# Fitting a minibinder to an arginine-lined site on a Streptomyces DUF5753 protein

An arginine-rich surface poses an awkward chemical problem. Each arginine ends in a charged group that can pair with a carboxylate, but its stem can also lie against nonpolar side chains, and burying the charge without a partner is costly. The target here, a DUF5753 domain-containing protein from Streptomyces, presented a helical run of arginines flanked by aliphatic and aromatic patches. The structures were all modelled rather than measured, so every effect on binding below is a prediction.

Target sequence: MIGTSHVPGLLQTEDYARAVFSYWVPELVTGDVEPRVEHRMRRKAVLERCPYEVVLHEPVLRTRVADRRVARAQLDQIIRESERPSVTVRVVPFDTDGFGGASSALLYVGGAVPALDTVQRDTPYGTAFLDDAMELRNMRTLFRKVESAALDPVRSRDFIHRLSKEL

Starting binder, 84 residues: SYFPDGPDLYVDAVALQNEKDPEIQKELASDIRTIVEFFIKDYGHKEPEKRKQILKLLKKLAKKFPEDFEEIIKKFQEEFKPYN

Predicted complex (target, then binder):
Amino acid sequence: MIGTSHVPGLLQTEDYARAVFSYWVPELVTGDVEPRVEHRMRRKAVLERCPYEVVLHEPVLRTRVADRRVARAQLDQIIRESERPSVTVRVVPFDTDGFGGASSALLYVGGAVPALDTVQRDTPYGTAFLDDAMELRNMRTLFRKVESAALDPVRSRDFIHRLSKEL
Amino acid sequence: SYFPDGPDLYVDAVALQNEKDPEIQKELASDIRTIVEFFIKDYGHKEPEKRKQILKLLKKLAKKFPEDFEEIIKKFQEEFKPYN
């Protein structure tokens, strides 16, 4: 099973989002990619309204859904969005000791209603969304464990910046 | 993921639950309905487990926002009725 992971949608540039929709919606039986891209771009105001915590494993930052130009712009966008007070981005480099569980981004969006708190995790069978209270508690524990292994936000931005310069 | 808008759906649901401004609540509910419309149109017949998860989420949201989600729930259930 080949698992893939993308930059989370609220952090995506328009060109990155277009590439993602074009790749993963190949049949497009129902229409144009552009309405989906437009909708995704309009939703960025959510980043101001709730805590948005994400841990990105290095491969997510290196996957070229399109080309070098799109990849560089995407990395620069993550840096800019990570400076928002409500947004926390941490990176787990390849060489992090003891990190062997995830090949995907972990996304945590917290709220006042625990049953609707969400941890997004890619699996071999697609993206899983957890809404059971016990499963959410277990995944919150896992998220904090992974987060503790990740670079802090400042060093994460430096890491992403260095990757951006290599492009 | 075969449904690339899936993660955004849950982010919007959390945002809606926490939002206190009625105008913004309407916008978030509209965004959620739009994502569900994309799912119904493009993915729903191929994704039985995601159908169950999304319907469950919509019913939870309808407890607090019944007018915003009643019609989309009916549309969802009509579209995915089992065939004989």

In the starting model, the binder's first helix set D5, D8 and D12 against target R40 and R43. Its second helix ran past target R36 and H39, and its third reached toward target T127 and D131. A script chose the edits, and each design was compared with the template, meaning the best design up to that point. Edits always refer to binder positions.

## S1Q+P4V

With S1Q+P4V, predicted affinity was essentially unchanged. Both positions lay in the binder's N-terminal loop, where neither serine nor glutamine at position 1 made lasting contact. P4 had rested against target F21 and V25, whereas valine met V20, F21 and W24. Both kept a backbone hydrogen bond to target R40. One small nonpolar side chain apparently stood in for another, and the starting design remained the template.

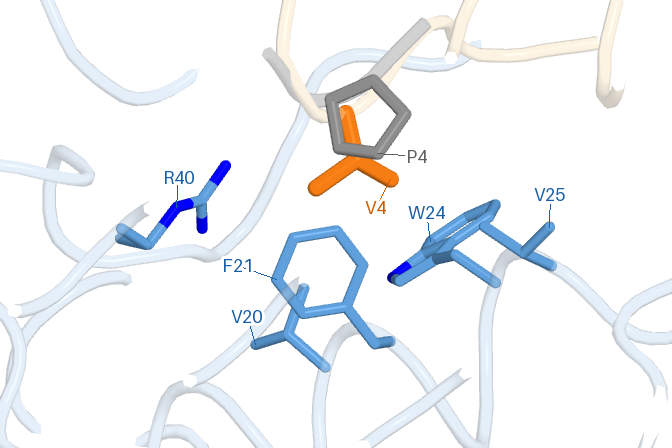
P4V beside target V20, F21, W24, V25 and R40, with the old side chain in gray, the new one in orange and target residues in blue. Throughout, dashed lines are the polar contacts of just the one model drawn; the text counts only contacts that most of the models share.

## Y2F

Y2F ranked level with the template. The loop residue lay against target W24 with or without its hydroxyl, suggesting that the hydroxyl added little in this pose. Elsewhere, binder D42 gained contact with target L28 but also approached the like-charged target D32. The edit was not kept.

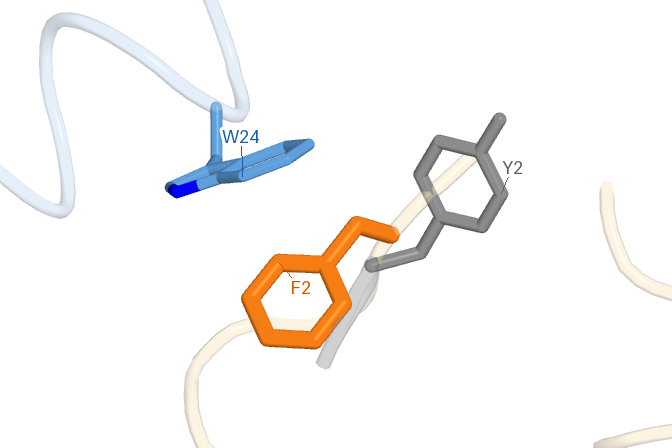
Y2F next to target W24.

## Q17I+F38Y

Q17I+F38Y left the modelled interaction about as strong as before. In the first helix, isoleucine touched the same target V113 and L116 as glutamine had. In the second, tyrosine kept the phenylalanine's contact with target R36 but lost H39, while binder D31 gained a hydrogen bond to that histidine. The changes may have offset each other or simply mattered little, and neither was carried forward.

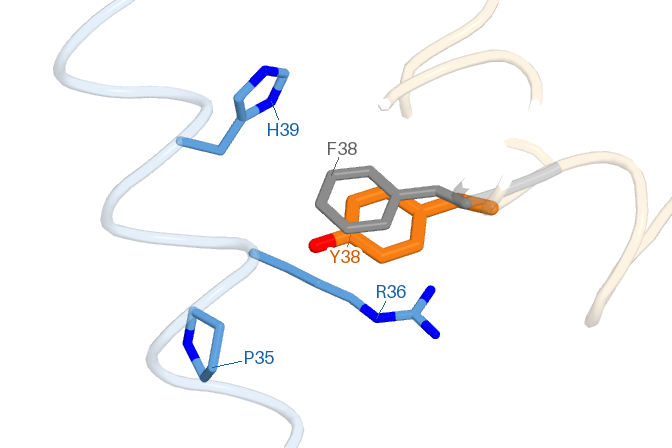
F38Y with target P35, R36 and H39.

## I24W

Predicted affinity increased with I24W. Isoleucine at this second-helix position had touched only target R49, while tryptophan covered A45 as well. A broad indole ring suits both an arginine side chain and the exposed surface beside a small alanine, which plausibly explained the gain. The design improved even though salt bridges from binder D5 to target R40 and from binder K46 to target E27 disappeared. It became the template.

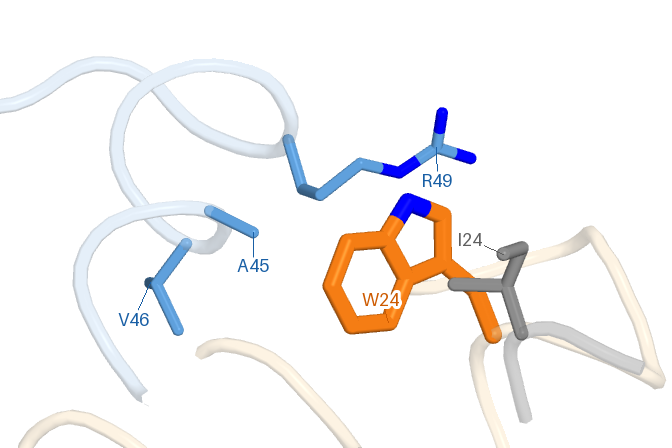
I24W alongside target A45, V46 and R49.

## D21E+L28P

D21E+L28P ranked far lower, and the complex could not be modelled with confidence. Binder D21, in a loop, had only grazed target R49, and binder L28 had only brushed target V46, so those contacts hardly explained the result. Proline lacks a backbone amide hydrogen and may have disrupted the second helix, although its effect was not separated from that of D21E. Both edits were dropped.

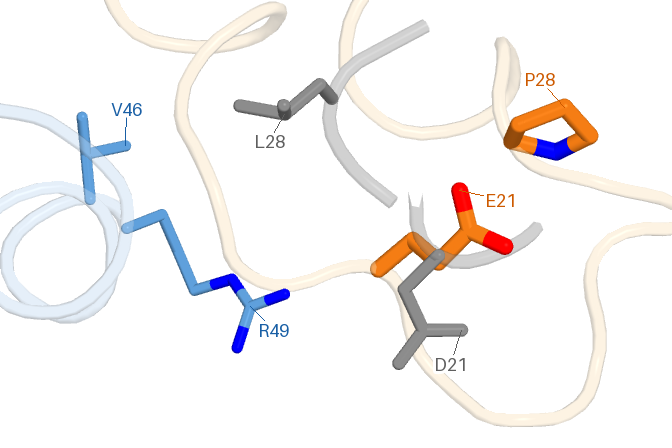
L28P and D21E laid onto the earlier design's pose, near target V46 and R49.

## D31T+F38K

The modelled interaction got weaker with D31T+F38K, both in the second helix. D31 had formed a salt bridge with target R42, which threonine replaced with nonpolar contact at H39 and R43. Lysine at 38 still touched target R36, but it lost H39 and brought a positive charge close to the arginine. Either the missing ion pair or the new repulsion could have been responsible, and the template stood.

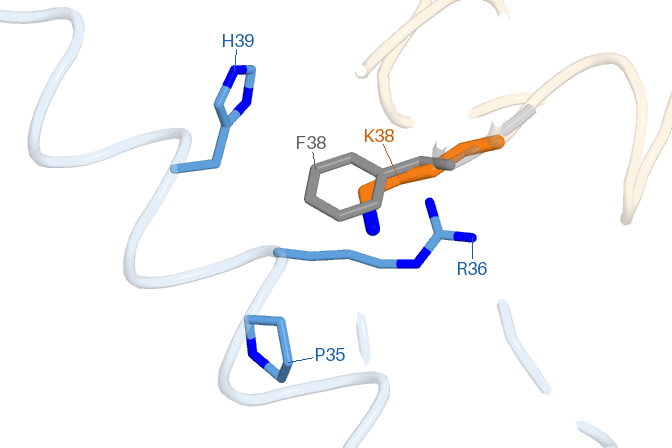
F38K facing target P35, R36 and H39.

## Y10F+F38M

Y10F+F38M decreased predicted affinity and was set aside. Position 10, in the first helix, still touched target F129, and methionine at 38 still reached target R36 and H39. The salt bridges from binder D5 and K46 even returned, so the contacts did not account for the decline. A flexible methionine might fit arginine and histidine less well than a flat ring does, but this pair of edits could not establish that.

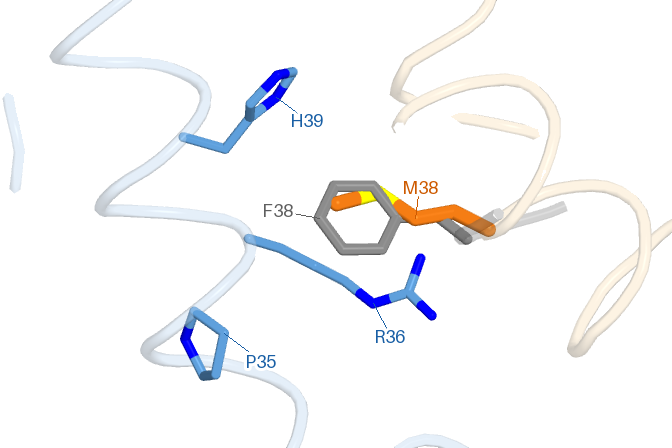
F38M among target P35, R36 and H39.

## Y2R+K56R

The ranking hardly moved with Y2R+K56R. Arginine at loop position 2 gave up the tyrosine's contacts with target W24 and G126, and arginine at 56, in the third helix, lost a marginal contact with target D131. Binder K46 regained its salt bridge to target E27. Neither edited position seemed essential in this template, which was retained.

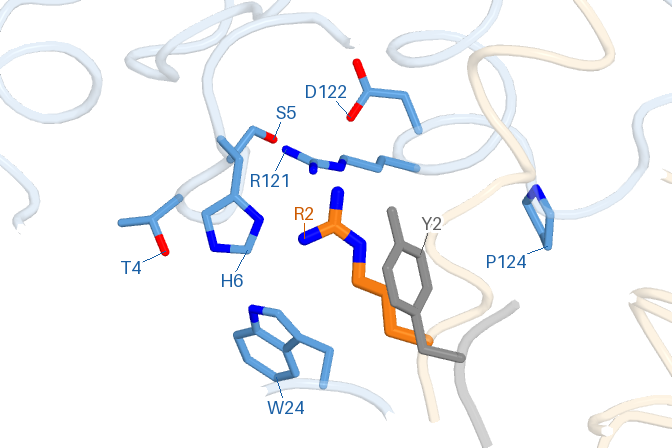
Y2R in the neighbourhood of target H6, W24, R121 and D122.

## D12L+Q17L

D12L+Q17L produced a large increase in predicted affinity. Both edits were in the first helix. D12 had formed a salt bridge with target R43, whereas leucine lay against R43 and V46. At 17, glutamine had touched target L116, and leucine reached V113 too.

Target R43 did not go short of acidic partners, because binder D5 now formed salt bridges with both R40 and R43, although binder D8 lost a backbone hydrogen bond to R43. A reasonable reading is that leucine covered the arginine's nonpolar stem while neighbouring carboxylates satisfied its charge. Neither edit was tested alone, so the credit belonged to the pair, and both entered the template.

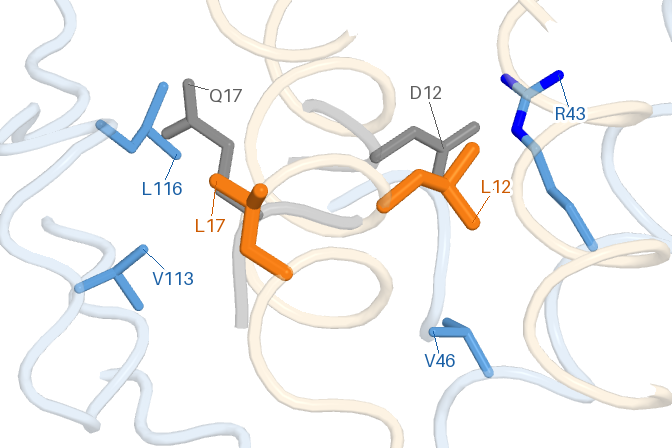
D12L and Q17L with target R43, V46, V113 and L116.

## K50L

K50L made no appreciable difference to the modelled interaction. This third-helix lysine had been just within reach of target Y125 and T127, and leucine only skimmed T127. Binder D5 also lost its nonpolar contact with target R43. With so little surface nearby to cover, a more hydrophobic residue apparently offered nothing, and it was not adopted.

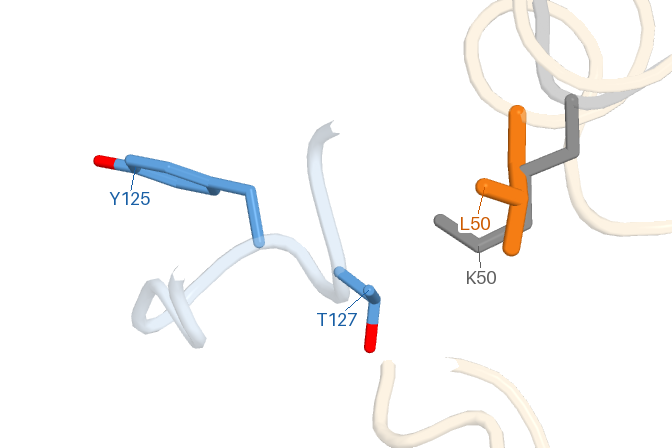
K50L near target Y125 and T127.

## D8E

The D8E design ranked far below the template. In the first helix, aspartate had sat against target G9, L10 and R43 and formed salt bridges with R40 and R43. Glutamate kept R40 and hydrogen-bonded to the backbone of target G9 and L10, but it lost R43.

The disturbance spread. Binder D5 also let go of R43, while binder D31 paired with that arginine and lost its hydrogen bond to target H39. Since the charge was unchanged, the extra methylene had probably misplaced the carboxylate within a tight network. Aspartate stayed.

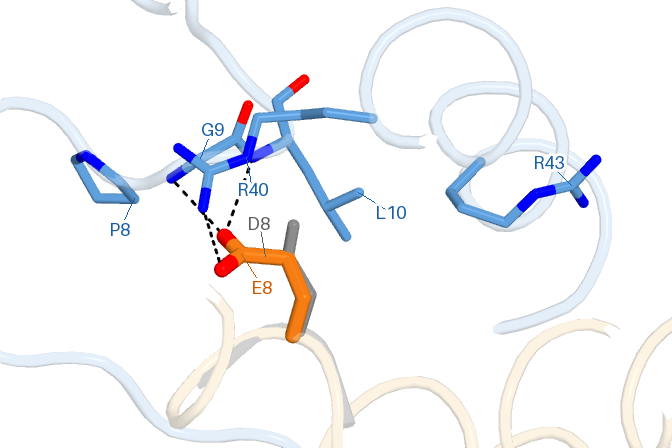
D8E amid target P8, G9, L10, R40 and R43.

## Y10F+I35L

Predicted affinity held steady with Y10F+I35L. Phenylalanine kept the tyrosine's contacts with target T118, V119, Q120 and F129, but lost L116 and a hydrogen bond to the T118 backbone. Leucine at 35, in the second helix, met target H39 and R43 just as isoleucine had. The tolerance of Y10F here cast some suspicion on F38M in the earlier pairing, though the templates differed. Neither edit was kept.

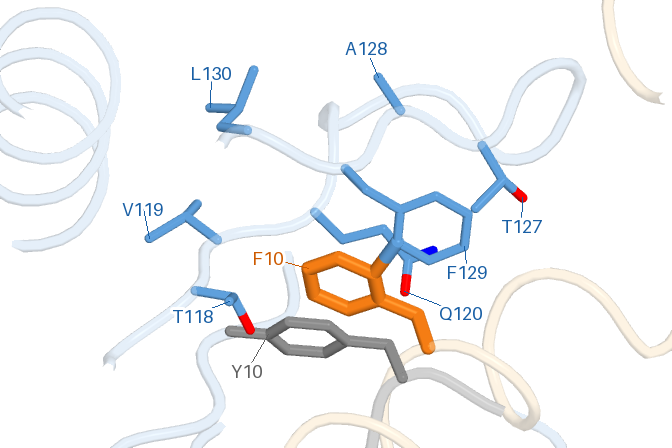
Y10F against target T118, V119, Q120 and F129.

## P4T+K50L

P4T+K50L strengthened the modelled interaction. Threonine exchanged the proline's contacts with target F21 and V25 for V20 and W24. It kept the backbone hydrogen bond to target R40 and added a side-chain one, which neither proline nor valine could offer.

The pose shifted, and binder L50 now settled against target T127 and F129, where lysine had made only glancing contact with Y125 and T127. Binder D42 gained target V25, while D8 lost its salt bridge to R40 and D5 its nonpolar contact with R43. Because K50L alone had been neutral, threonine probably mattered, either directly or by bringing the leucine into use. Both edits joined the template.

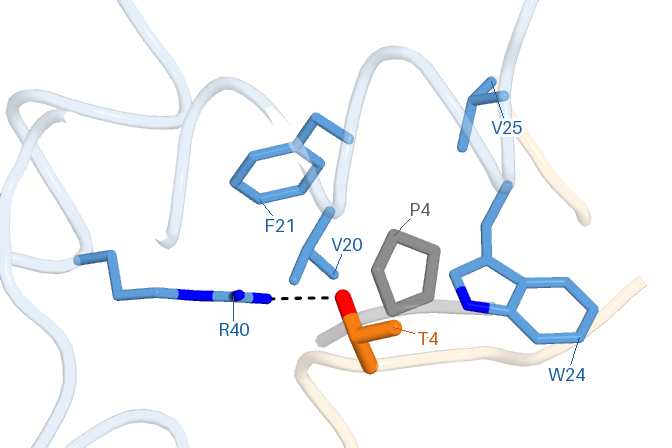
P4T with target V20, F21, W24, V25 and R40.

## T34I

T34I ranked about the same as the template. Both residues leaned on target H39 from the second helix, and elsewhere binder Y10 gained contact with target Q120. The histidine seemed to accept either branched side chain, so threonine remained.

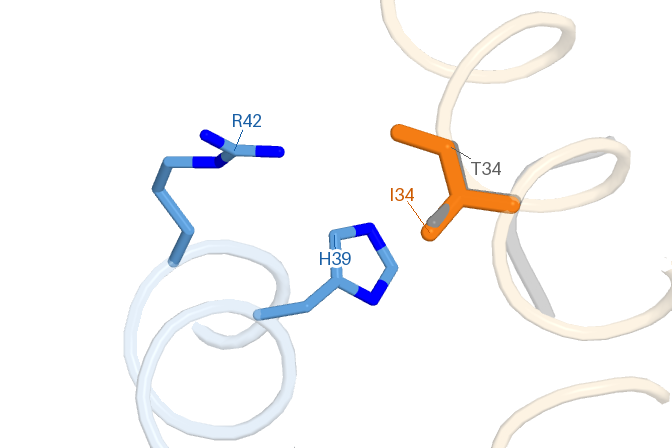
T34I beside target H39 and R42.

## T4F+W24I

Predicted affinity decreased with T4F+W24I. Phenylalanine touched target H6 as well as V20 and W24, but lost the threonine's hydrogen bonding to R40. Isoleucine at binder position 24 kept target R49 and gave up A45. Binder V11 and V14 gained target C50, while D42 and Y43 lost target V25. Both edits removed features of earlier improvements, so either could have contributed, and neither was retained.

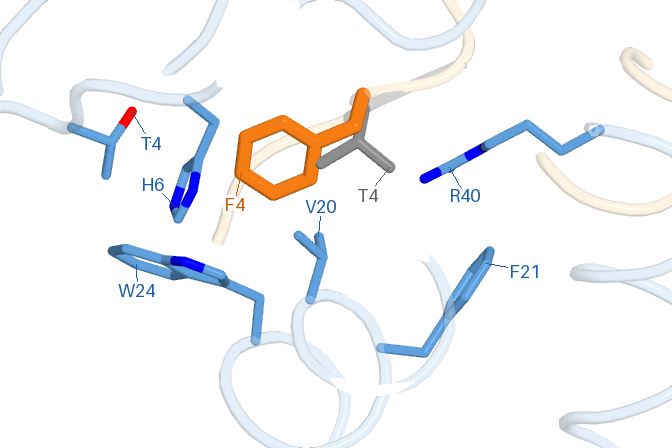
T4F surrounded by target T4, H6, V20, F21, W24 and R40.

## W24I+Y43T

W24I+Y43T weakened the modelled interaction. Isoleucine again failed to cover target A45, and at the far end of the second helix, threonine lost the tyrosine's contact with target V25. The result agreed with the earlier gain from binder W24, leaving the separate cost of Y43T unknown. The template was unchanged.

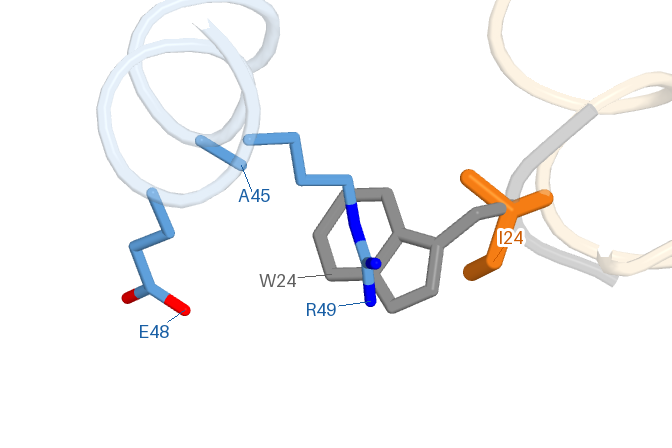
W24I next to target A45, E48 and R49.

## The resulting design

The best design came from the P4T+K50L step and carried P4T+D12L+Q17L+I24W+K50L. It ranked far higher than the start, with a confidently predicted interface.

Final sequence: SYFTDGPDLYVLAVALLNEKDPEWQKELASDIRTIVEFFIKDYGHKEPELRKQILKLLKKLAKKFPEDFEEIIKKFQEEFKPYN

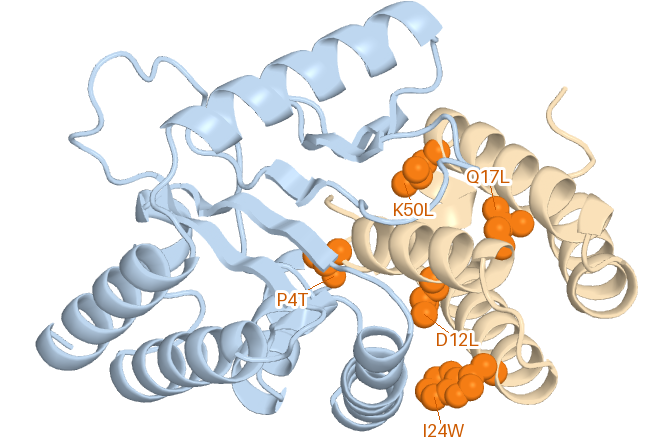
The whole final complex, with the target in pale blue, the binder in pale orange and side chains that differ from the start as orange spheres.

## What this target wants from a binder

The predictions favored pairing the target's arginine charges while covering the nonpolar surface around them. In the final model, binder D5 paired with target R40 and R43, D8 with R43, D31 with R42, D42 with R36 and E19 with R49. Position 8 was sensitive to length and favored aspartate.

For nonpolar cover, the clearest preference was tryptophan at binder position 24, over target A45 and R49. Leucines at 12 and 17 were favored together, though only L12, against target R43 and V46, kept steady contact in the final model. Threonine at 4, hydrogen-bonded to target R40, was favored together with leucine at 50, against target T127 and F129. Position 38 accommodated an aromatic ring beside target R36, while positions 2, 34 and 35 tolerated the substitutions tried.

The predictions argued most directly against lengthening binder D8 or shrinking binder W24. Paired edits also gave reason to avoid proline within the second helix, a positive charge beside target R36, loss of the acid at 31, methionine at 38, a bulky ring at 4 and loss of the ring at 43.